The target is the large ribosomal subunit protein uL23 from Planctomycetota, or possibly one domain of it: MRDPRQIVLRPLLNEKGELLKQRVRAYPFEVAVSATKIEIRNAIEQIFDNVKVVAVRTMMRKGKMRRLRYKTGRTRHWKRALVFLSPDSTIDM

The starting binder was an antibody Fv, with a heavy chain (HC) and a light chain (LC): VH: EVQLVESGGGLVQPGGSLRLSCAASGFILFYRRIHWVRQAPGKGLEWVASISHFIDDIYYADSVKGRFTISADTSKNTAYLQMNSLRAEDTAVYYCARNTSSGSRGALDYWGQGTLVTVSS VL: DIQMTQSPSSLSASVGDRVTITCRASQSIGNDLAWYQQKPGKAPKLLIYSASSLQSGVPSRFSGSRSGTDFTLTISSLQPEDFATYYCQQSDSFPYTFGQGTKVEIK

Here is the predicted structure of the unmutated complex.
């Protein structure tokens, strides 16, 4: 199994706040572009105590535009995951 | 099983320095918030500092700001407290503790055994 | 900073007694309140988190409750192993702050 630190990279805290406002119980993370839904589920369950993942949804996102001296470039594409937990499970972020 | 083991305490003169270590096992420190909490002899508990690499933030109690630095080496699964310009009132048992949460809220669900720091002339 | 005022400072009770310890926050902290037990020479142990949730492995005789900014730890039937000092702690905001502690002595 891959090291979870190579799969789950950071929480998306701004997106978590928006999901709560919409009453969506999902936990958004940036994950490795190469990570599969199975790898993400296994990593989350290994990282957090007493967590049961019931679904994972992934999507590719465009990088942000940045200005670097005399030119503009786009940062790398990245992978976003929404992790859904069983009713008895939570992740405090 | 989750364990935290502190080390590095000892006797030091005022103005001196010590570095405390908190070796974690049974969980991946990168994803959890770690705190230092101290207890002066015969006194209550005082929160000192907090770090989360996953959330990417650090906080200090006002009494230690500018003198103490909390850090972690996630490859060694170990947190540290660098204590400089030590004073007599820093004399305490120092505990490291894991937060139930990676964020700013939560409880301290696992504690180490503590390491004694004595600052005396 | 949020002050946590704990009462009583100490109490003496018999095995089997119902014991209550209270903790008052100086401002609203929601349910971000934990209770710890500490025996002499040992690290604190988490009993209750989120004001009323029992930590895994903690006997069910321990319970917590909240009324506004007042929080209560209850031991429904005191046991000899419950001789300890108890602390409340808020985690609503940094700095985290603890009550001054309540020492429970068994008669």
């Amino acid at each position: 199994m891959r090291d979870p630190r190579q799969i789950v990279l950071r929480p998306l805290l701004n997106e978590k706040g928006e999901l709560l406002k919409q009453r969506v119980r999902a936990y958004p993370f940036e994950v490795a572009v190469s990570a599969t839904k199975i790898e993400i589920r296994n990593a989350i369950e290994q990282i957090f105590d007493n967590v049961k993942v019931v679904a994972v949804r992934t999507m590719m996102r465009k990088g942000k535009m940045r200005r670097l001296r005399y030119k503009t470039g786009r940062t790398r594409h990245w992978k976003r995951a929404l992790v859904f937990l069983s009713p008895d499970s939570t992740i405090d972020m | 099983e989750v364990q935290l083991v502190e080390s590095g305490g000892g006797l030091v003169q005022p103005g001196g320095s010590l570095r405390l270590s908190c070796a974690a096992s049974g969980f991946i420190l990168f994803y959890r918030r770690i705190h230092w909490v101290r207890q002066a002899p015969g006194k209550g508990l005082e929160w000192v500092a907090s770090i989360s690499h996953f959330i990417d933030d650090i906080y200090y109690a006002d009494s230690v700001k500018g003198r103490f630095t909390i850090s972690a080496d996630t490859s060694k699964n170990t947190a540290y407290l660098q204590m400089n310009s030590l004073r007599a009132e820093d004399t305490a048992v120092y505990y490291c503790a894991r937060n139930t949460s990676s964020g700013s809220r939560g409880a301290l669900d696992y504690w180490g055994q503590g390491t004694l720091v004595t600052v005396s002339s | 900073d949020i002050q946590m005022t704990q009462s009583p400072s100490s109490l003496s009770a018999s095995v089997g007694d119902r014991v209550t310890i209270t903790c008052r926050a100086s401002q609203s902290i929601g349910n971000d309140l934990a209770w710890y037990q500490q025996k002499p020479g040992k690290a604190p142990k988490l009993l209750i988190y989120s004001a009323s949730s029992l930590q895994s492995g903690v006997p069910s005789r321990f319970s917590g409750s909240r009324s506004g900014t007042d929080f209560t730890l209850t031991i429904s039937s005191l046991q000899p192993e419950d001789f300890a000092t108890y602390y409340c702690q808020q985690s609503d905001s940094f700095p985290y702050t603890f009550g001054q502690g309540t020492k429970v002595e068994i008669k």

The site combined a largely hydrophobic surface on the target (Pro4, Val8, Pro11, Leu13, Phe29, Ile47) with basic Arg5 and Arg10 and acidic Asp49 and Asp92. In the starting model, CDR-H1 lay against Pro4 and Arg5, CDR-H2 covered the area around Pro11, and CDR-H3 reached toward the aspartates. Antibody residues are marked HC or LC, and numbering runs sequentially along each chain. No affinity measurements back what follows: structures and outcomes alike are computed predictions.

The first mutant was HC Tyr31Phe/Ser101Asn. HC Tyr31 had rested against target Pro4, Arg5, Val8 and Ile47, hydrogen bonding to the backbone of all but Ile47, while HC Ser101 touched target Asp92. The prediction was that this mutant may well bind more tightly than the starting design. HC Phe31 kept the packing without the hydrogen bonds, and HC Asn101 settled against target Phe48 and Asp49, bonding to the latter's backbone. The amide's longer reach probably helped, although the mutations were not separated. This became the current lead.

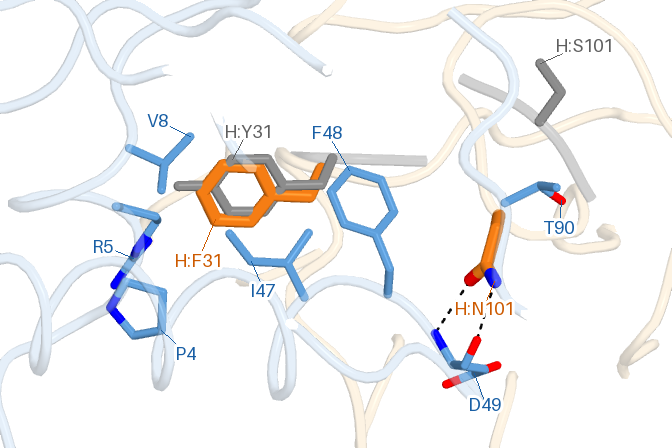
HC Tyr31Phe/Ser101Asn near target Pro4, Arg5, Phe48 and Asp49, with old side chains gray, new ones orange and target residues blue. Here and below, any dashes link polar atoms that lie close in one sampled model; a bond that most other predictions lack is treated as absent in the text.

HC Arg32His/Asn101Pro changed that asparagine and an arginine salt-bridged to target Asp49. The computed result was a large loss of binding relative to the current lead. HC His32 bonded to the backbone of target Ile47, while HC Pro101 stayed against Phe48 and Asp49 but exchanged the Asp49 hydrogen bond for a backbone bond to Asp92. Other new contacts appeared, but apparently could not make up for the weaker hold on Asp49.

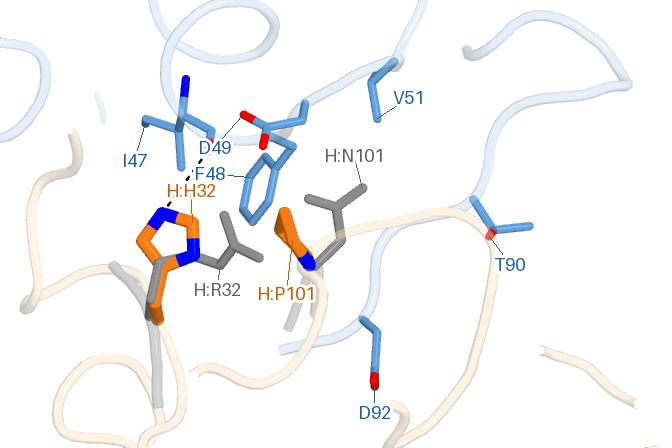
HC Arg32His/Asn101Pro with target Ile47, Phe48, Asp49 and Asp92.

Next came HC Ser102Ala/Arg105Thr, in CDR-H3. The serine had leaned on target Asp92 and bonded to its backbone, whereas the arginine only grazed that residue. Predicted binding was lower. HC Ala102 made little contact, HC Thr105 made no lasting contact, and HC Asn101 let go of target Asp49. Removing a hydroxyl and a positive charge near an acidic surface may have loosened the loop.

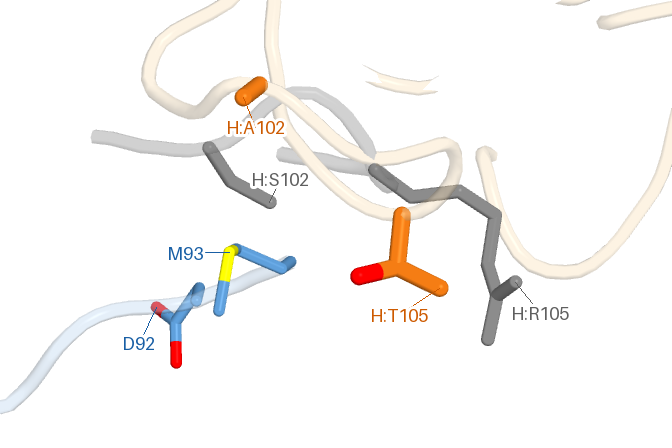
HC Ser102Ala/Arg105Thr beside target Asp92 and Met93.

HC Arg98Pro/Ser102Ala replaced the same serine along with another arginine paired with target Asp49. In the model, the antibody ended up binding worse. HC Pro98 did not engage the target, and HC Ala102 merely brushed it. Neither side chain can form a salt bridge or hydrogen bond, so either mutation could have contributed.

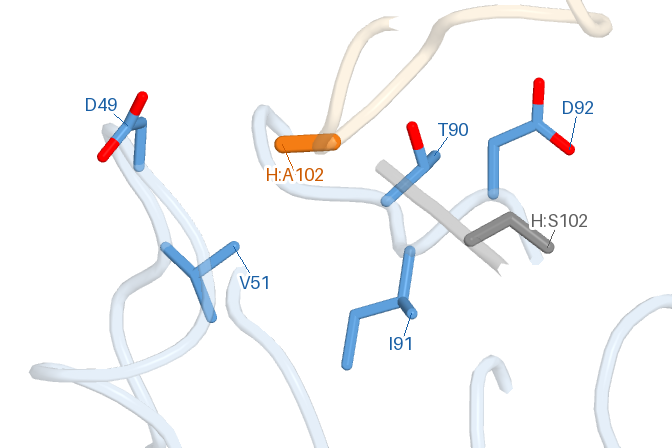
HC Ser102Ala near target Asp49, Thr90, Ile91 and Asp92, with the old binder laid onto the new pose.

HC Asn101Ser/LC Phe94Tyr restored the original serine where asparagine had contacted target Phe48 and Asp49, and altered a CDR-L3 residue with no stable contact. By prediction, this mutant may well bind less tightly than the current lead. HC Ser101 returned to target Asp92, HC Ser102 lost its hold there, and LC Tyr94 remained unengaged. That points to the value of HC Asn101, though an indirect LC effect cannot be excluded.

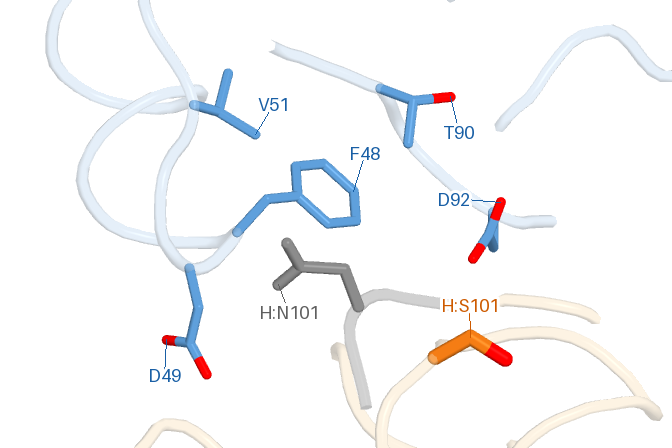
HC Asn101Ser with target Phe48, Asp49 and Asp92.

In HC Phe31Tyr/Asn101Asp, the ring lying on target Pro4, Arg5, Val8 and Ile47 regained its hydroxyl, and the amide beside target Asp49 became a carboxylate. The outcome was a steep drop in modelled binding. The complex was too uncertain for its contacts to be read. Since the starting design accommodated the tyrosine, repulsion between HC Asp101 and target Asp49 is the likelier explanation.

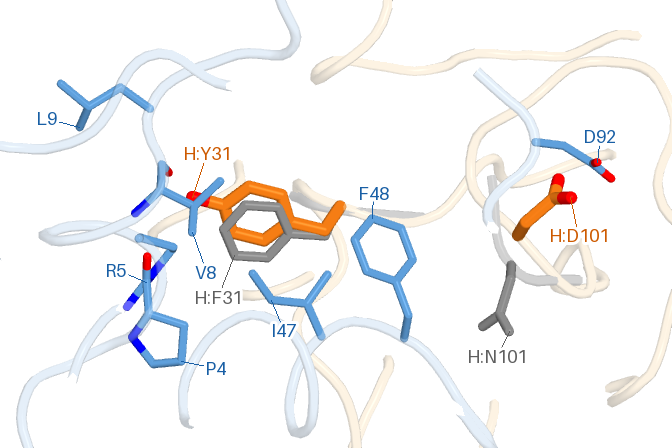
HC Phe31Tyr/Asn101Asp laid onto the earlier design's pose, near target Pro4, Arg5, Ile47, Phe48 and Asp92.

HC Phe54Met/Asn101Lys changed the same asparagine and a CDR-H2 ring seated on target Val8, Arg10, Pro11 and Phe29. For this pair, predicted binding was much lower, and no reliable arrangement of the complex emerged. Flexible methionine may cover that patch less well than a flat ring, and lysine, despite its complementary charge, may be too long to replace asparagine.

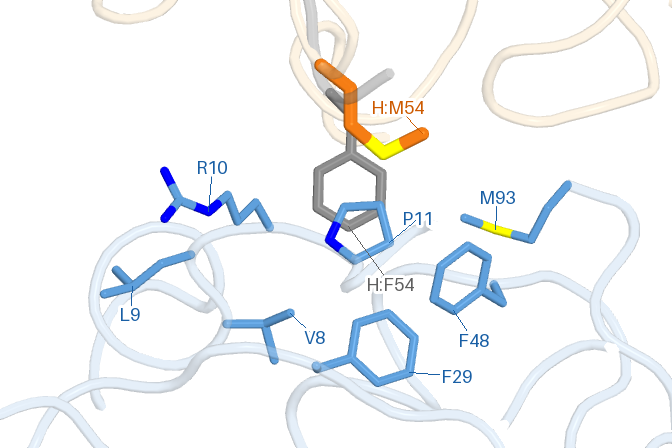
HC Phe54Met among target Val8, Arg10, Pro11 and Phe29.

HC Asn101Pro/Ser102Thr altered neighbors that had bonded to the target backbone at Asp49 and Asp92, respectively. The antibody was predicted to bind far worse. HC Pro101 touched target Phe48 and made a backbone bond to Asp92, but HC Thr102 only skimmed Asp49 and Thr90. Proline lacks asparagine's hydrogen-bond donors and restricts the backbone, which, alongside a branched threonine, may have distorted the loop's fit.

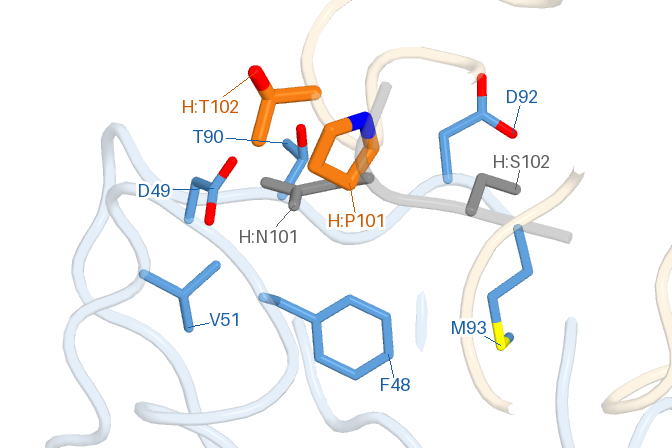
HC Asn101Pro/Ser102Thr beside target Phe48, Asp49, Thr90 and Asp92.

HC Phe54Tyr/Arg105Pro modified the ring on the target's Pro11 and Phe29 patch and the arginine at the edge of target Asp92. The calculation suggested that it may well bind much less tightly. No dependable contacts could be assigned. Burying a hydroxyl on a largely nonpolar surface could be costly, as could forcing proline into this part of CDR-H3.

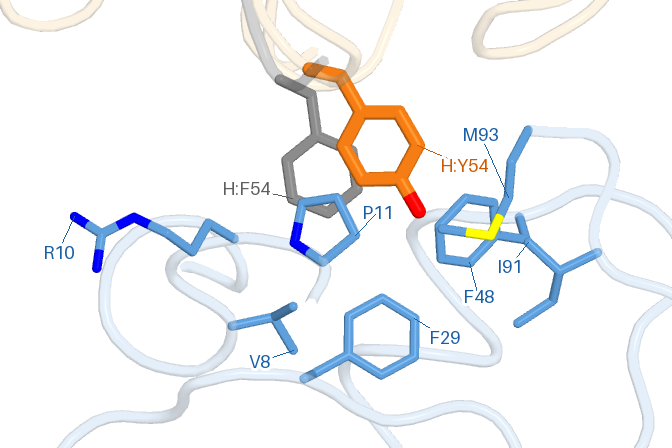
HC Phe54Tyr with target Val8, Arg10, Pro11, Phe29 and Met93.

HC Phe31Tyr/Arg32Leu involved the CDR-H1 ring over target Pro4, Arg5, Val8 and Ile47 and the adjacent salt bridge to Asp49. The result was a loss in predicted binding. HC Tyr31 recovered its original hydrogen bonds and HC Leu32 met target Phe48, but the salt bridge vanished. HC Phe30 also left target Arg5, and HC Ser102 left Asp92. Hydrophobic contact seemed a poor substitute for the charge pair.

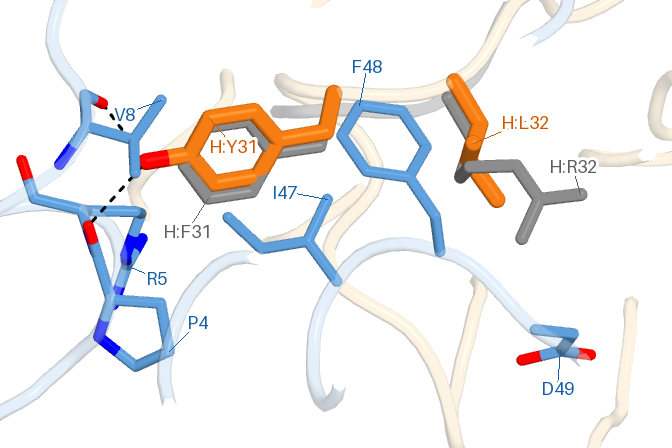
HC Phe31Tyr/Arg32Leu near target Pro4, Arg5, Val8, Phe48 and Asp49.

HC Phe30Leu/Arg98Asp replaced a ring resting on target Arg5 and an arginine paired with target Asp49. Computed binding was far lower, and the antibody could not be placed with confidence. The charge reversal is a plausible cause, since it would put another acid near target Asp49, which already had HC Asp109 close by. Losing the ring may also have mattered.

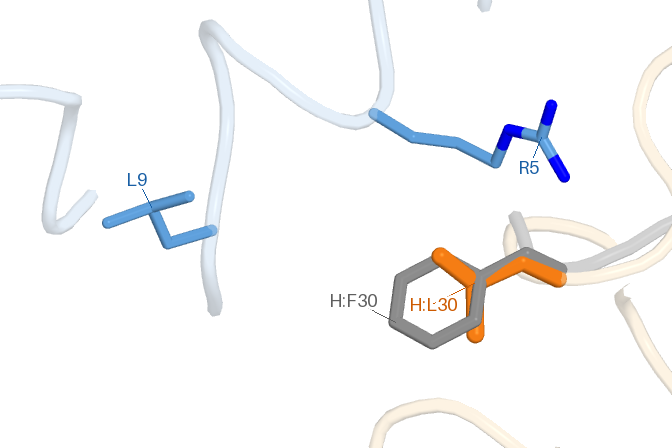
HC Phe30Leu laid onto the earlier design's pose, beside target Arg5 and Leu9.

HC Phe30Trp/Asn99Arg changed the same ring on target Arg5, together with a CDR-H3 asparagine that had no regular partner on the target. Here the antibody ended up binding better in the model. HC Trp30 stayed on Arg5, while HC Arg99 formed a salt bridge with target Asp92 and touched Met93. HC Ile55 also reached Met93 and HC Asn101 bonded to the backbone of target Ile47, although HC Ser102 shifted from Asp92 to Asp49. The new charge pair and the broader ring could both have helped, and this mutant became the current lead.

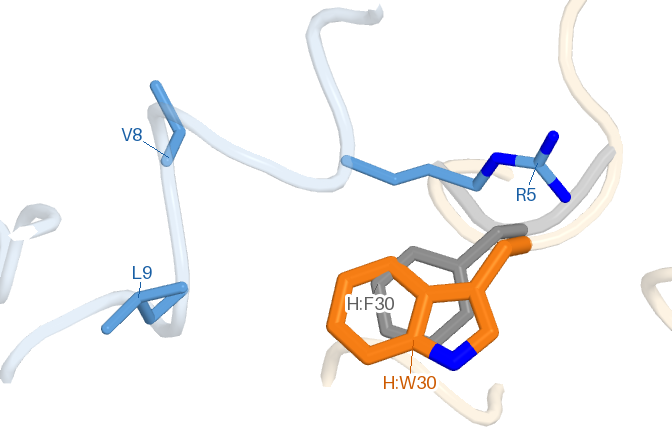
HC Phe30Trp with target Arg5, Val8 and Leu9.

HC Arg99Gly/Asn101Leu exchanged the arginine on target Asp92 and Met93, along with the asparagine that now touched Phe48 and bonded to the backbone at Ile47, Asp49 and Asp92. The expectation was that it may well bind far less tightly than the current lead. HC Gly99 made no sustained contact, and HC Leu101 lay on target Met93 instead. Much of the loop's polar network disappeared, which probably explains the decline.

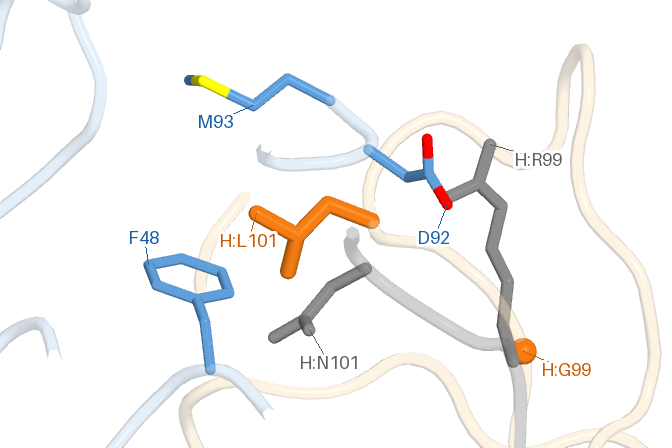
HC Arg99Gly/Asn101Leu near target Phe48, Asp92 and Met93, with the old binder laid onto the new pose.

In HC His53Leu/Ser104Pro, the histidine had made no consistent target contact and the serine only brushed target Asp92. The result was a gain in predicted binding, making this the current lead. HC Leu53 remained unengaged, and HC Pro104 just grazed target Thr90 and Asp92. The backbone of HC Gly103 switched its hydrogen bond from Asp92 to Thr90, while HC Ser102 and HC Arg105 lost contacts. These changes do not clearly explain the gain, though proline may have stiffened the loop in a useful shape.

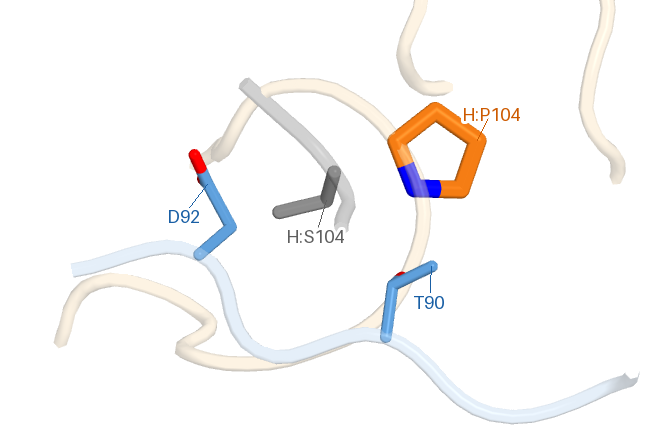
HC Ser104Pro beside target Thr90 and Asp92.

HC Ile28Val/Arg98Glu shortened a side chain lying on target Pro4 and Arg5 and reversed a charge paired with target Asp49. Predicted binding was much lower, with no trustworthy geometry to inspect. As with aspartate at HC position 98, repulsion from Asp49 is a likely cause, although the valine's share is unknown.

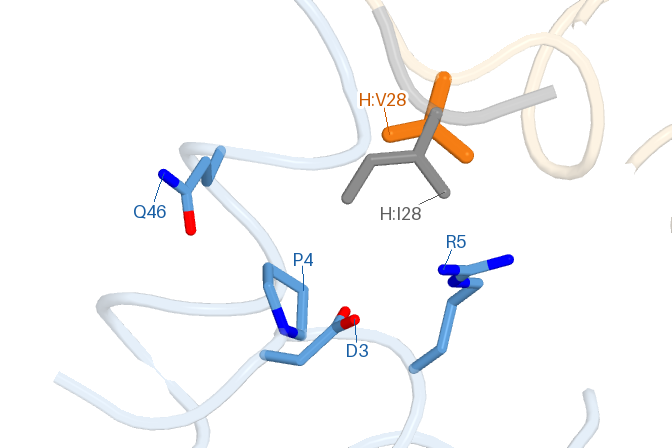
HC Ile28Val with target Asp3, Pro4, Arg5 and Gln46.

The best design overall therefore carried HC Phe30Trp/Tyr31Phe/His53Leu/Asn99Arg/Ser101Asn/Ser104Pro and an unchanged LC. Its interface was modelled with confidence, and it was predicted to bind far better than the starting antibody.

Its sequence was: VH: EVQLVESGGGLVQPGGSLRLSCAASGFILWFRRIHWVRQAPGKGLEWVASISLFIDDIYYADSVKGRFTISADTSKNTAYLQMNSLRAEDTAVYYCARRTNSGPRGALDYWGQGTLVTVSS VL: DIQMTQSPSSLSASVGDRVTITCRASQSIGNDLAWYQQKPGKAPKLLIYSASSLQSGVPSRFSGSRSGTDFTLTISSLQPEDFATYYCQQSDSFPYTFGQGTKVEIK

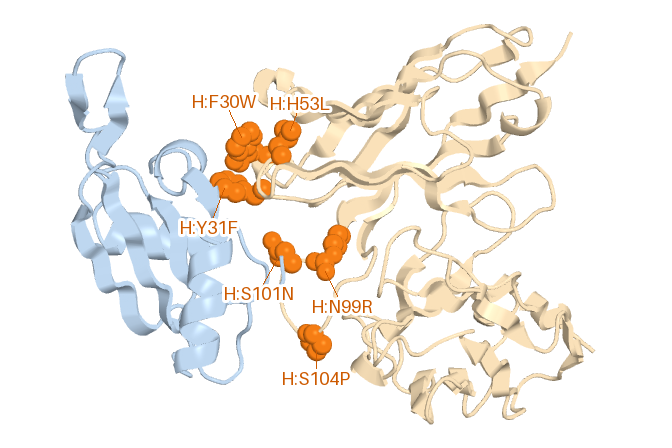
The whole final complex, with the target pale blue, the binder pale orange and side chains that differ from the start as orange spheres.

Against this target, the predictions favor an HC interface that combines hydrophobic packing with well-placed positive charge. The packing comes from HC Ile28, Trp30 and Phe31 around target Pro4 and Arg5, HC Phe54 on the Val8, Pro11 and Phe29 patch, and HC Ile55 on Leu13 and Met93. The charge comes from HC Arg32 and Arg98 facing target Asp49, and HC Arg99 facing Asp92. Small polar side chains, HC Asn101 and Ser102, suit the exposed target backbone around those acids.

The predictions argue against acids at HC 98 or 101, giving up the salt-bridging arginines, or replacing HC Phe54, Asn101 or Ser102. Proline accompanied a predicted gain at HC 104 but losses at HC 98, 101 and 105, so its placement seems to matter. Because every mutant carried a pair of mutations, these preferences remain inferences, and the most consistent is to keep arginines and a hydrogen-bonding asparagine around target Asp49.